Interviewer: The target is a DUF3368 domain-containing protein from Granulicella, possibly just one domain of it: MIVVADTSPLNYLVLIEHIDVLPKLYGSVVIPIAVREELLVPLAPQPVRRWIESAPDWLEVRDSGAITLSFDPKLDAGEREAITLAHVHRDSLLLIDEALGRQEARHFGIEIIGTLGILRYAHLRGLLDLNEAVKSLQTTTFQASPSLIKSVLASV

The starting nanobody, numbered sequentially along the chain, is: QVQLVESGGGSVQAGGSLRLSCAASGSTISNYAMAWFRQAPGKGREGVAVIAKLTQYIDAVKGRFTISQDNAKNTLYLQMNSLKPEDTAMYYCAASDRGYSSAYYGLKSRYDYWGQGTQVTVSS

Designer: Every structure and every change in binding here is a computed prediction, unconfirmed by measurement.

Interviewer: The binder's R110, in CDR3, forms salt bridges with target D76 and E79. Does R110D confer improved recognition?

Designer: No, predicted recognition worsens sharply, and no reliable pose emerges. Aspartate probably replaces attraction to this acidic patch with repulsion.

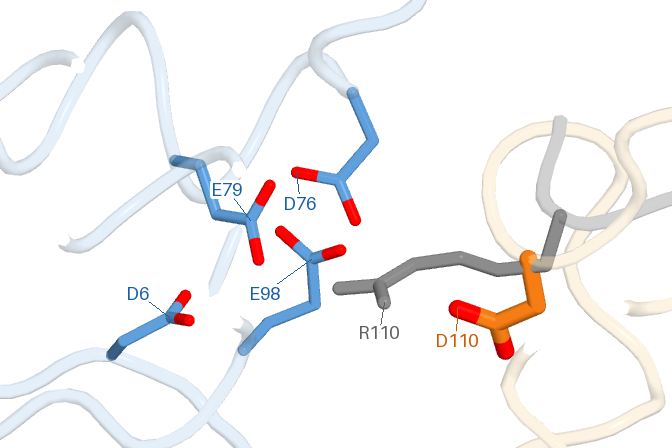
R110D near target D6, D76, E79 and E98, with the old side chain gray, the new one orange and target residues blue. The close-ups each come from a single predicted structure, whose polar contacts are dashed; the description keeps to bonds found in a majority of the models.

Interviewer: Y57, in CDR2, grazes target L43. Does Y57D improve binding, or is it a liability?

Designer: It's a predicted liability. D57 makes no lasting contact, and the binder's D59 loses its salt bridge with target R49. Tyrosine may help hold this stretch in position.

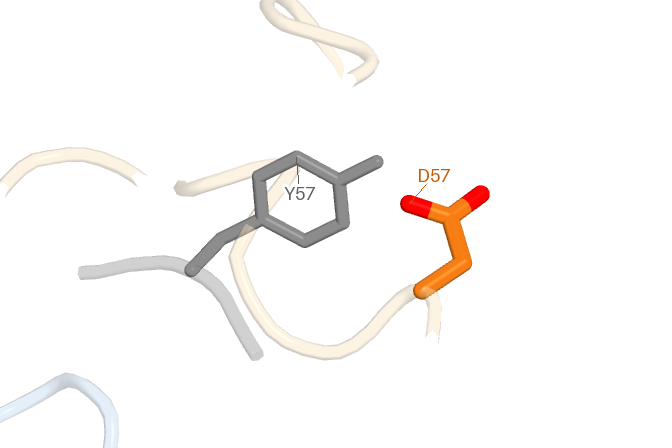
Y57D, with the old binder laid onto the new pose and no target residue near enough to draw.

Interviewer: D112, in CDR3, has no consistent contact with the target. Assume D112K is introduced. Is binding predicted to drop?

Designer: No, it's predicted to rise, making this the current lead. The contacts don't explain why: the lysine sits near target K74, a like charge.

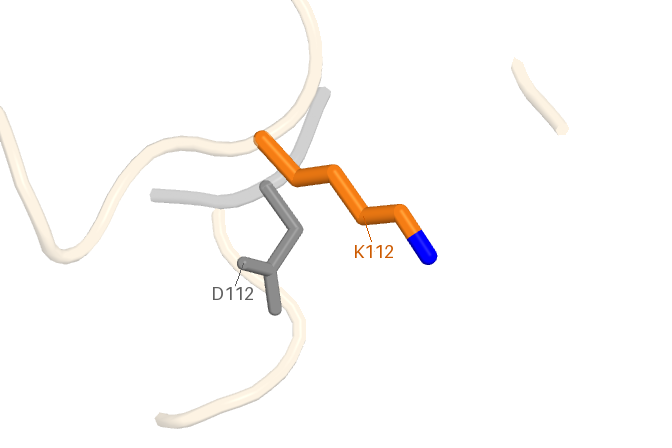
D112K, with no target residue near enough to draw.

Interviewer: L107, in CDR3, rests against target E38 and V41. Is L107A better, worse, or the same as the current lead?

Designer: Much worse, by prediction. Alanine hardly reaches either residue, and a new salt bridge from the binder's R110 to target E38 doesn't compensate. Leucine's nonpolar bulk seems necessary to cover this surface.

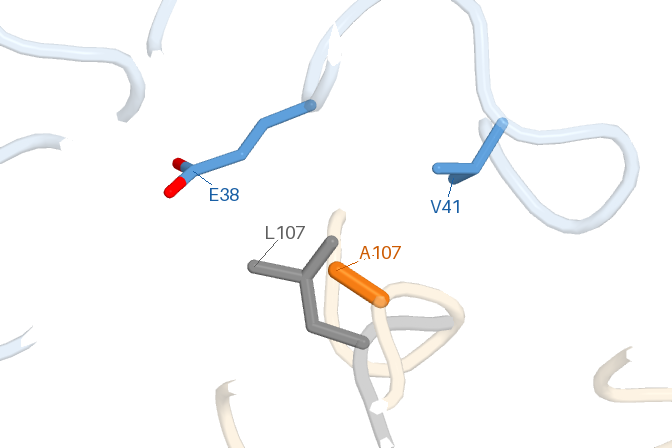
L107A beside target E38 and V41.

Interviewer: Y57 skims target L43, and Y100, in CDR3, lies against target Q143. Would ordering Y57V with Y100R give me a better binder?

Designer: No, the expected result is a worse binder. V57 still skims L43, while R100 only brushes target T141 and Q143. Either mutation could be responsible.

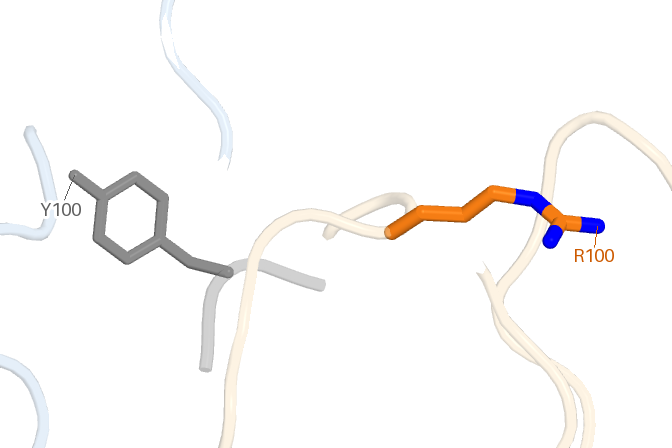
Y100R, with the old binder laid onto the new pose and no target residue near enough to draw.

Interviewer: In CDR3, R98 hydrogen-bonds to the backbone of target K74 and pairs with D76, while G106 grazes target V41 and L43. Does R98I with G106R make the binder stickier?

Designer: No, it's predicted to be far less sticky, with no trustworthy pose. Isoleucine can't make those polar contacts, and arginine may not fit in glycine's space, but I can't separate the effects.

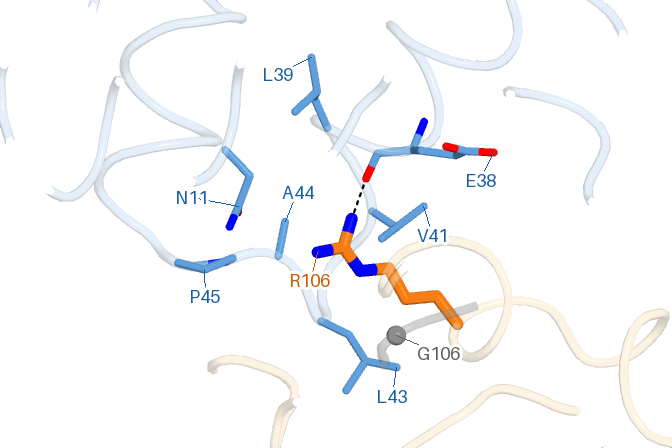
G106R among target residues including E38, V41, L43 and P45.

Interviewer: Y104, in CDR3, hydrogen-bonds to target D6 and the S8 backbone, and nestles against T7, S8 and E98. Does Y104I improve recognition?

Designer: No, computed recognition worsens. Isoleucine lies against target T141 instead, and the binder's A103 loses contact with target N11. This site likely suits a broad ring with hydrogen-bonding capacity.

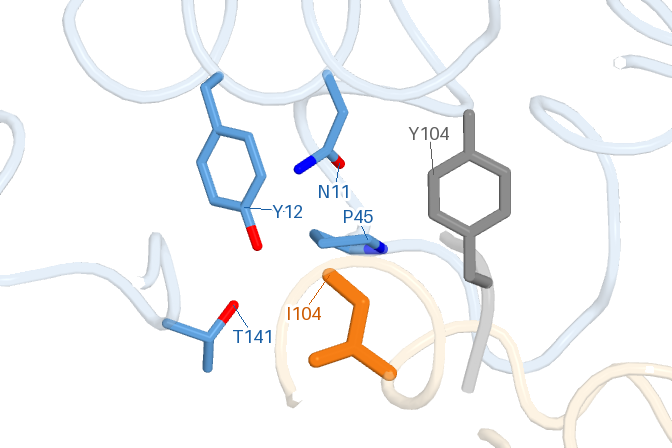
Y104I near target N11, Y12, P45 and T141, with the old binder laid onto the new pose.

Interviewer: Q56, in CDR2, hydrogen-bonds to the backbone of target L43, and Y100 leans on target Q143. Is Q56D with Y100L a help or a liability?

Designer: It improves predicted binding, and both mutations join the current lead. Yet D56 only brushes L43, L100 hardly meets Q143, and the binder's K53 loses its hydrogen bond to the target Q138 backbone and its packing against T140. The contacts don't account for the gain, and neither mutation can be credited alone.

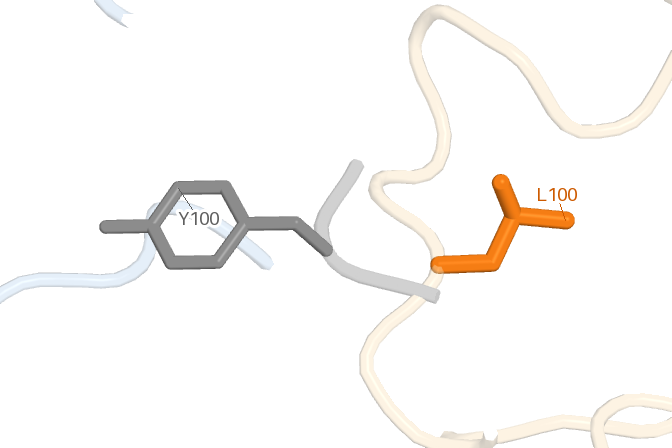
Y100L, with the old binder laid onto the new pose and no target residue near enough to draw.

Interviewer: Y104 still sits against target T7, S8 and E98. Suppose the next step is Y104P. Is binding predicted to drop?

Designer: Yes, steeply, and the model finds no convincing pose. Like isoleucine, proline lacks the aromatic ring and hydroxyl, and its constrained backbone may also distort the loop.

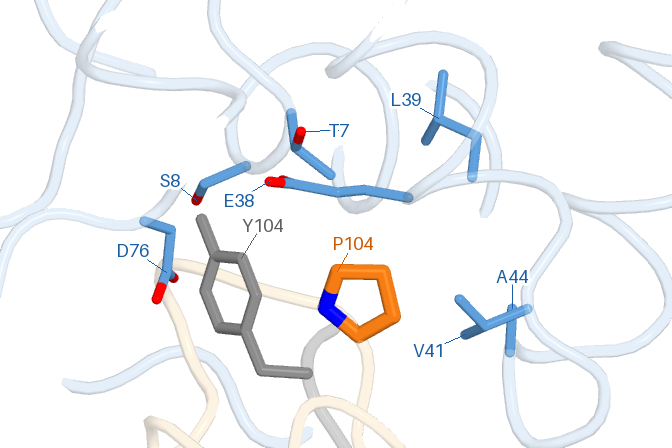
Y104P with target residues including T7, S8, E38 and V41.

Interviewer: S101, in CDR3, hydrogen-bonds to target Y12. Is S101R better, worse, or the same as the current lead?

Designer: Worse, in the prediction. Arginine contacts target Y12 and Q143, bonds to the Q143 backbone and forms a salt bridge with E98. The binder's S109 also gains a hydrogen bond to target D76. Even so, serine's small size and its bond to Y12 seem to suit this spot better.

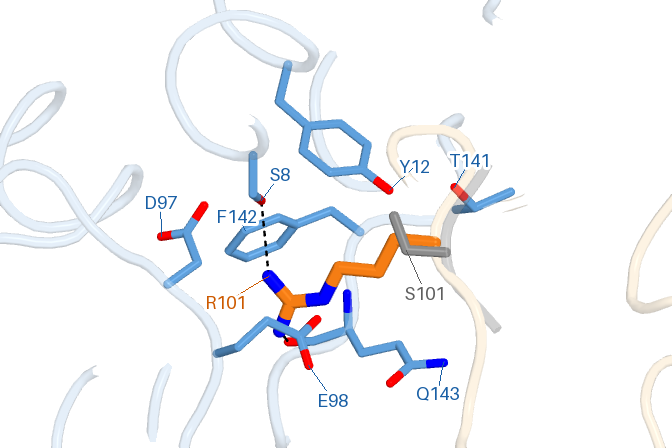
S101R among target residues including Y12, E98 and Q143.

Interviewer: S102, in CDR3, sits against target T141, hydrogen-bonding through both side chain and backbone. Would ordering S102N give me a better binder?

Designer: Yes, a better one is predicted, and it becomes the current lead. Asparagine keeps the T141 contacts, adds a hydrogen bond to target N11 and touches P45. Its amide seems just long enough to link N11 and T141.

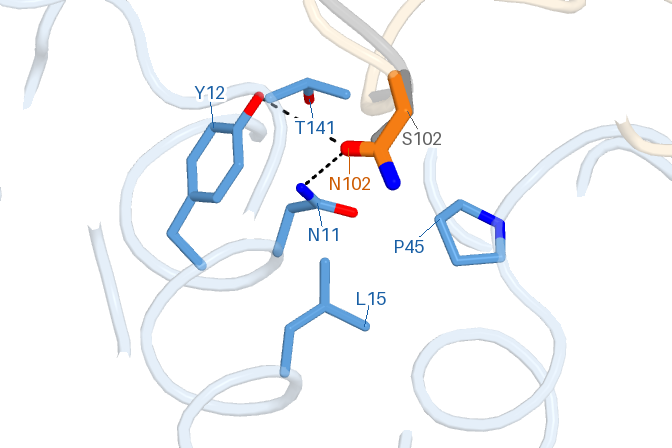
S102N with target N11, Y12, L15, P45 and T141.

Interviewer: N102 now bonds to target N11 and T141 and touches P45. Does N102R make the binder stickier?

Designer: No, far less sticky in the model. Residue 102 still lies against P45 and T141, and its backbone bonds to target Y12 and T141, but the side-chain hydrogen bonds vanish. The binder's Y105 also comes off target L43. Arginine is probably too long here.

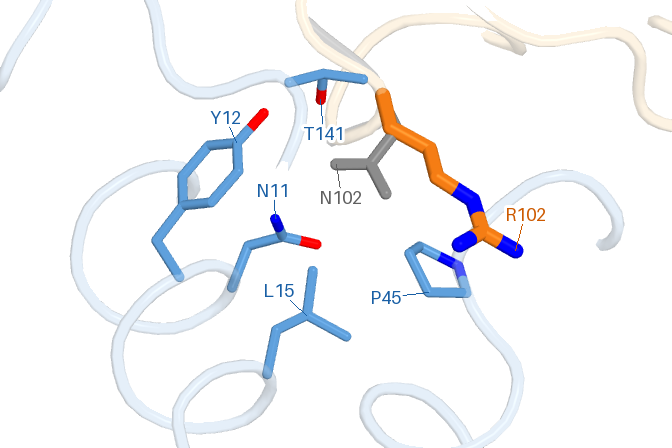
N102R with target N11, Y12, L15, P45 and T141.

Interviewer: S101 retains its hydrogen bond to target Y12. With N102 beside it, does S101R improve recognition?

Designer: No, predicted recognition falls a long way. Arginine again pairs with target E98 and bonds to the Q143 backbone, now also bonding to S8 and lying against Y12 and F142. In both settings, the added contacts apparently fail to offset replacing the compact serine.

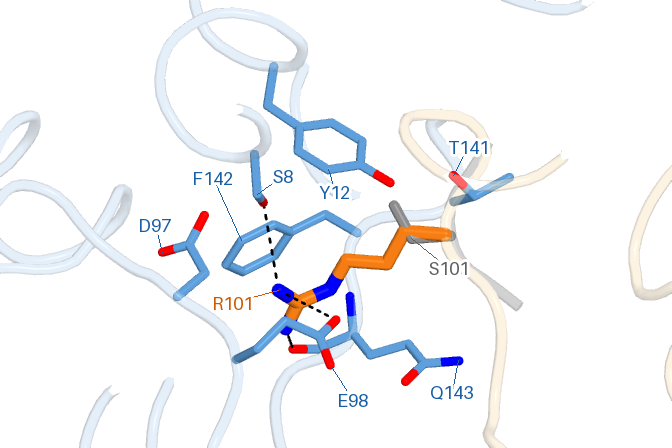
S101R among target residues including S8, Y12, E98, F142 and Q143.

Interviewer: L100 lightly touches target T141 and Q143, and L107 covers target E38 and V41. Does L100F with L107D improve binding, or is it a liability?

Designer: It's a severe predicted liability, leaving no dependable pose. Aspartate would remove nonpolar bulk, as alanine does, and put a negative charge beside E38. That is plausible, but phenylalanine may contribute too.

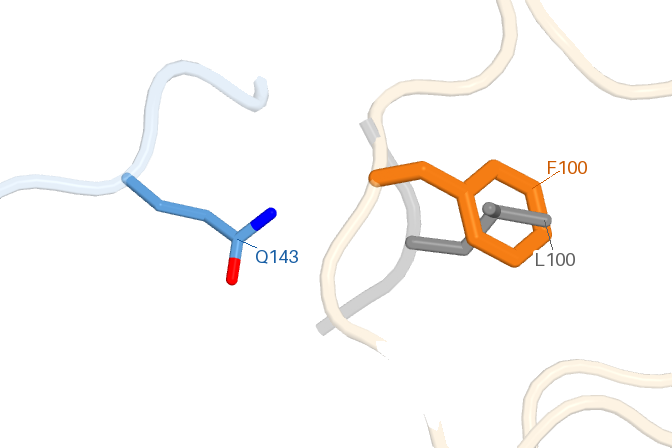
L100F near target Q143, with the variant laid onto the earlier design's pose.

Interviewer: I58, in CDR2, fits against target P42 and L43. Assume I58L is introduced. Is binding predicted to drop?

Designer: Yes, greatly. Leucine keeps P42 but loses L43, and it isn't enough that the binder's R98 gains a bond to the target K74 backbone and a salt bridge with E98. The two side chains are the same size, so their branching probably matters.

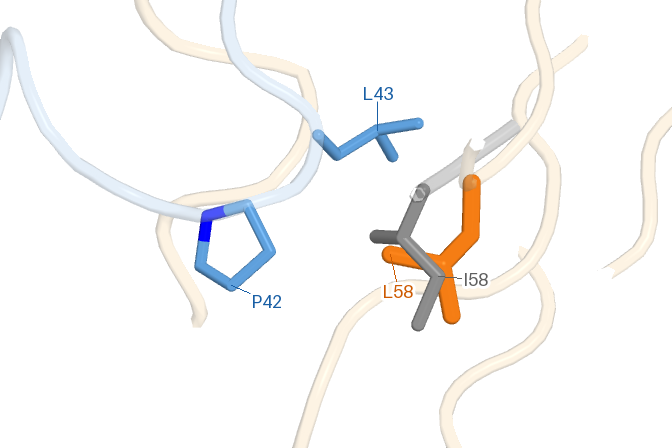
I58L beside target P42 and L43.

Interviewer: R110 now forms salt bridges with target D76 and E98. Is R110W better, worse, or the same as the current lead?

Designer: Far worse by prediction, with no credible pose. Tryptophan and aspartate both give up the positive charge, which suggests the acidic patch needs it.

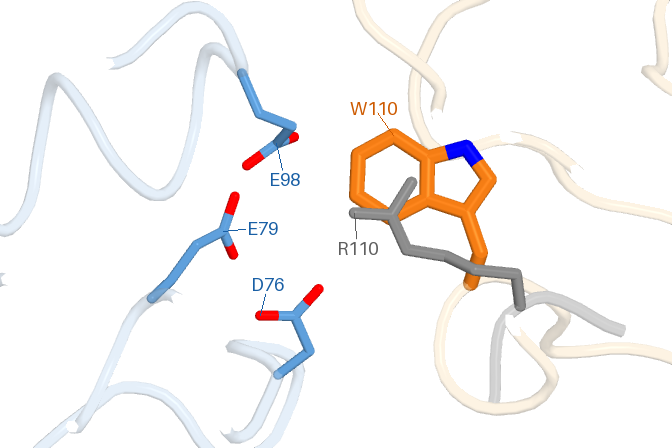
R110W near target D76, E79 and E98.

Interviewer: G99, in CDR3, hydrogen-bonds through its backbone to target Q143. Would ordering G99N give me a better binder?

Designer: Yes, the prediction is a better binder, so G99N stays. Asparagine rests against Q143 in place of that hydrogen bond. The added surface may help, as may a less flexible loop.

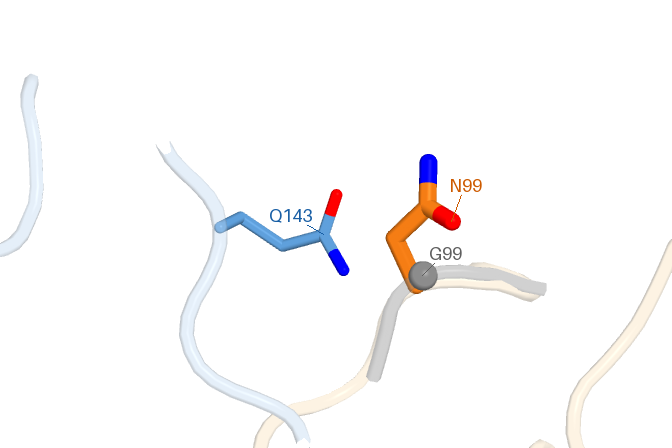
G99N beside target Q143.

Interviewer: Which design comes out best overall?

Designer: The one carrying Q56D, G99N, Y100L, S102N and D112K. It has a confidently modelled interface and is predicted to bind far better than the starting nanobody: QVQLVESGGGSVQAGGSLRLSCAASGSTISNYAMAWFRQAPGKGREGVAVIAKLTDYIDAVKGRFTISQDNAKNTLYLQMNSLKPEDTAMYYCAASDRNLSNAYYGLKSRYKYWGQGTQVTVSS

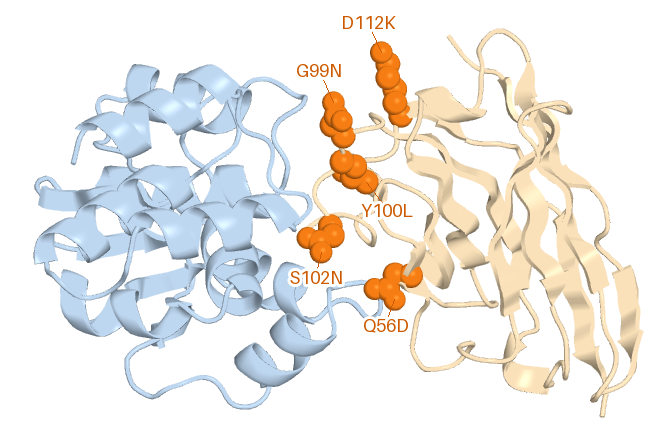
The whole final complex, with the target pale blue, the binder pale orange and side chains that differ from the start as orange spheres.

Interviewer: What does this target want from a binder?

Designer: In CDR3, the predictions favor arginine at 110 facing the target's acidic D76 and E98, tyrosine at 104 against T7, S8 and E98, and leucine at 107 over E38 and V41. They prefer compact polar side chains nearby: serine at 101 for target Y12, asparagine at 102 for N11 and T141, and asparagine at 99 for Q143.

In CDR2, they favor isoleucine at 58 against target P42 and L43, and keeping tyrosine at 57. The binder's V50 and Y105 also cover L43, its K53 and L54 meet target T141, and its D59 pairs with target R49, though none of those five is tested by mutation. Lysine at 112 and the D56 and L100 pair are favored without a clear structural reason.

The predictions argue against removing the positive charge at 110, replacing the tyrosine at 104, shrinking 107, reshaping 58, or putting arginine at 101 or 102, even where it makes new contacts.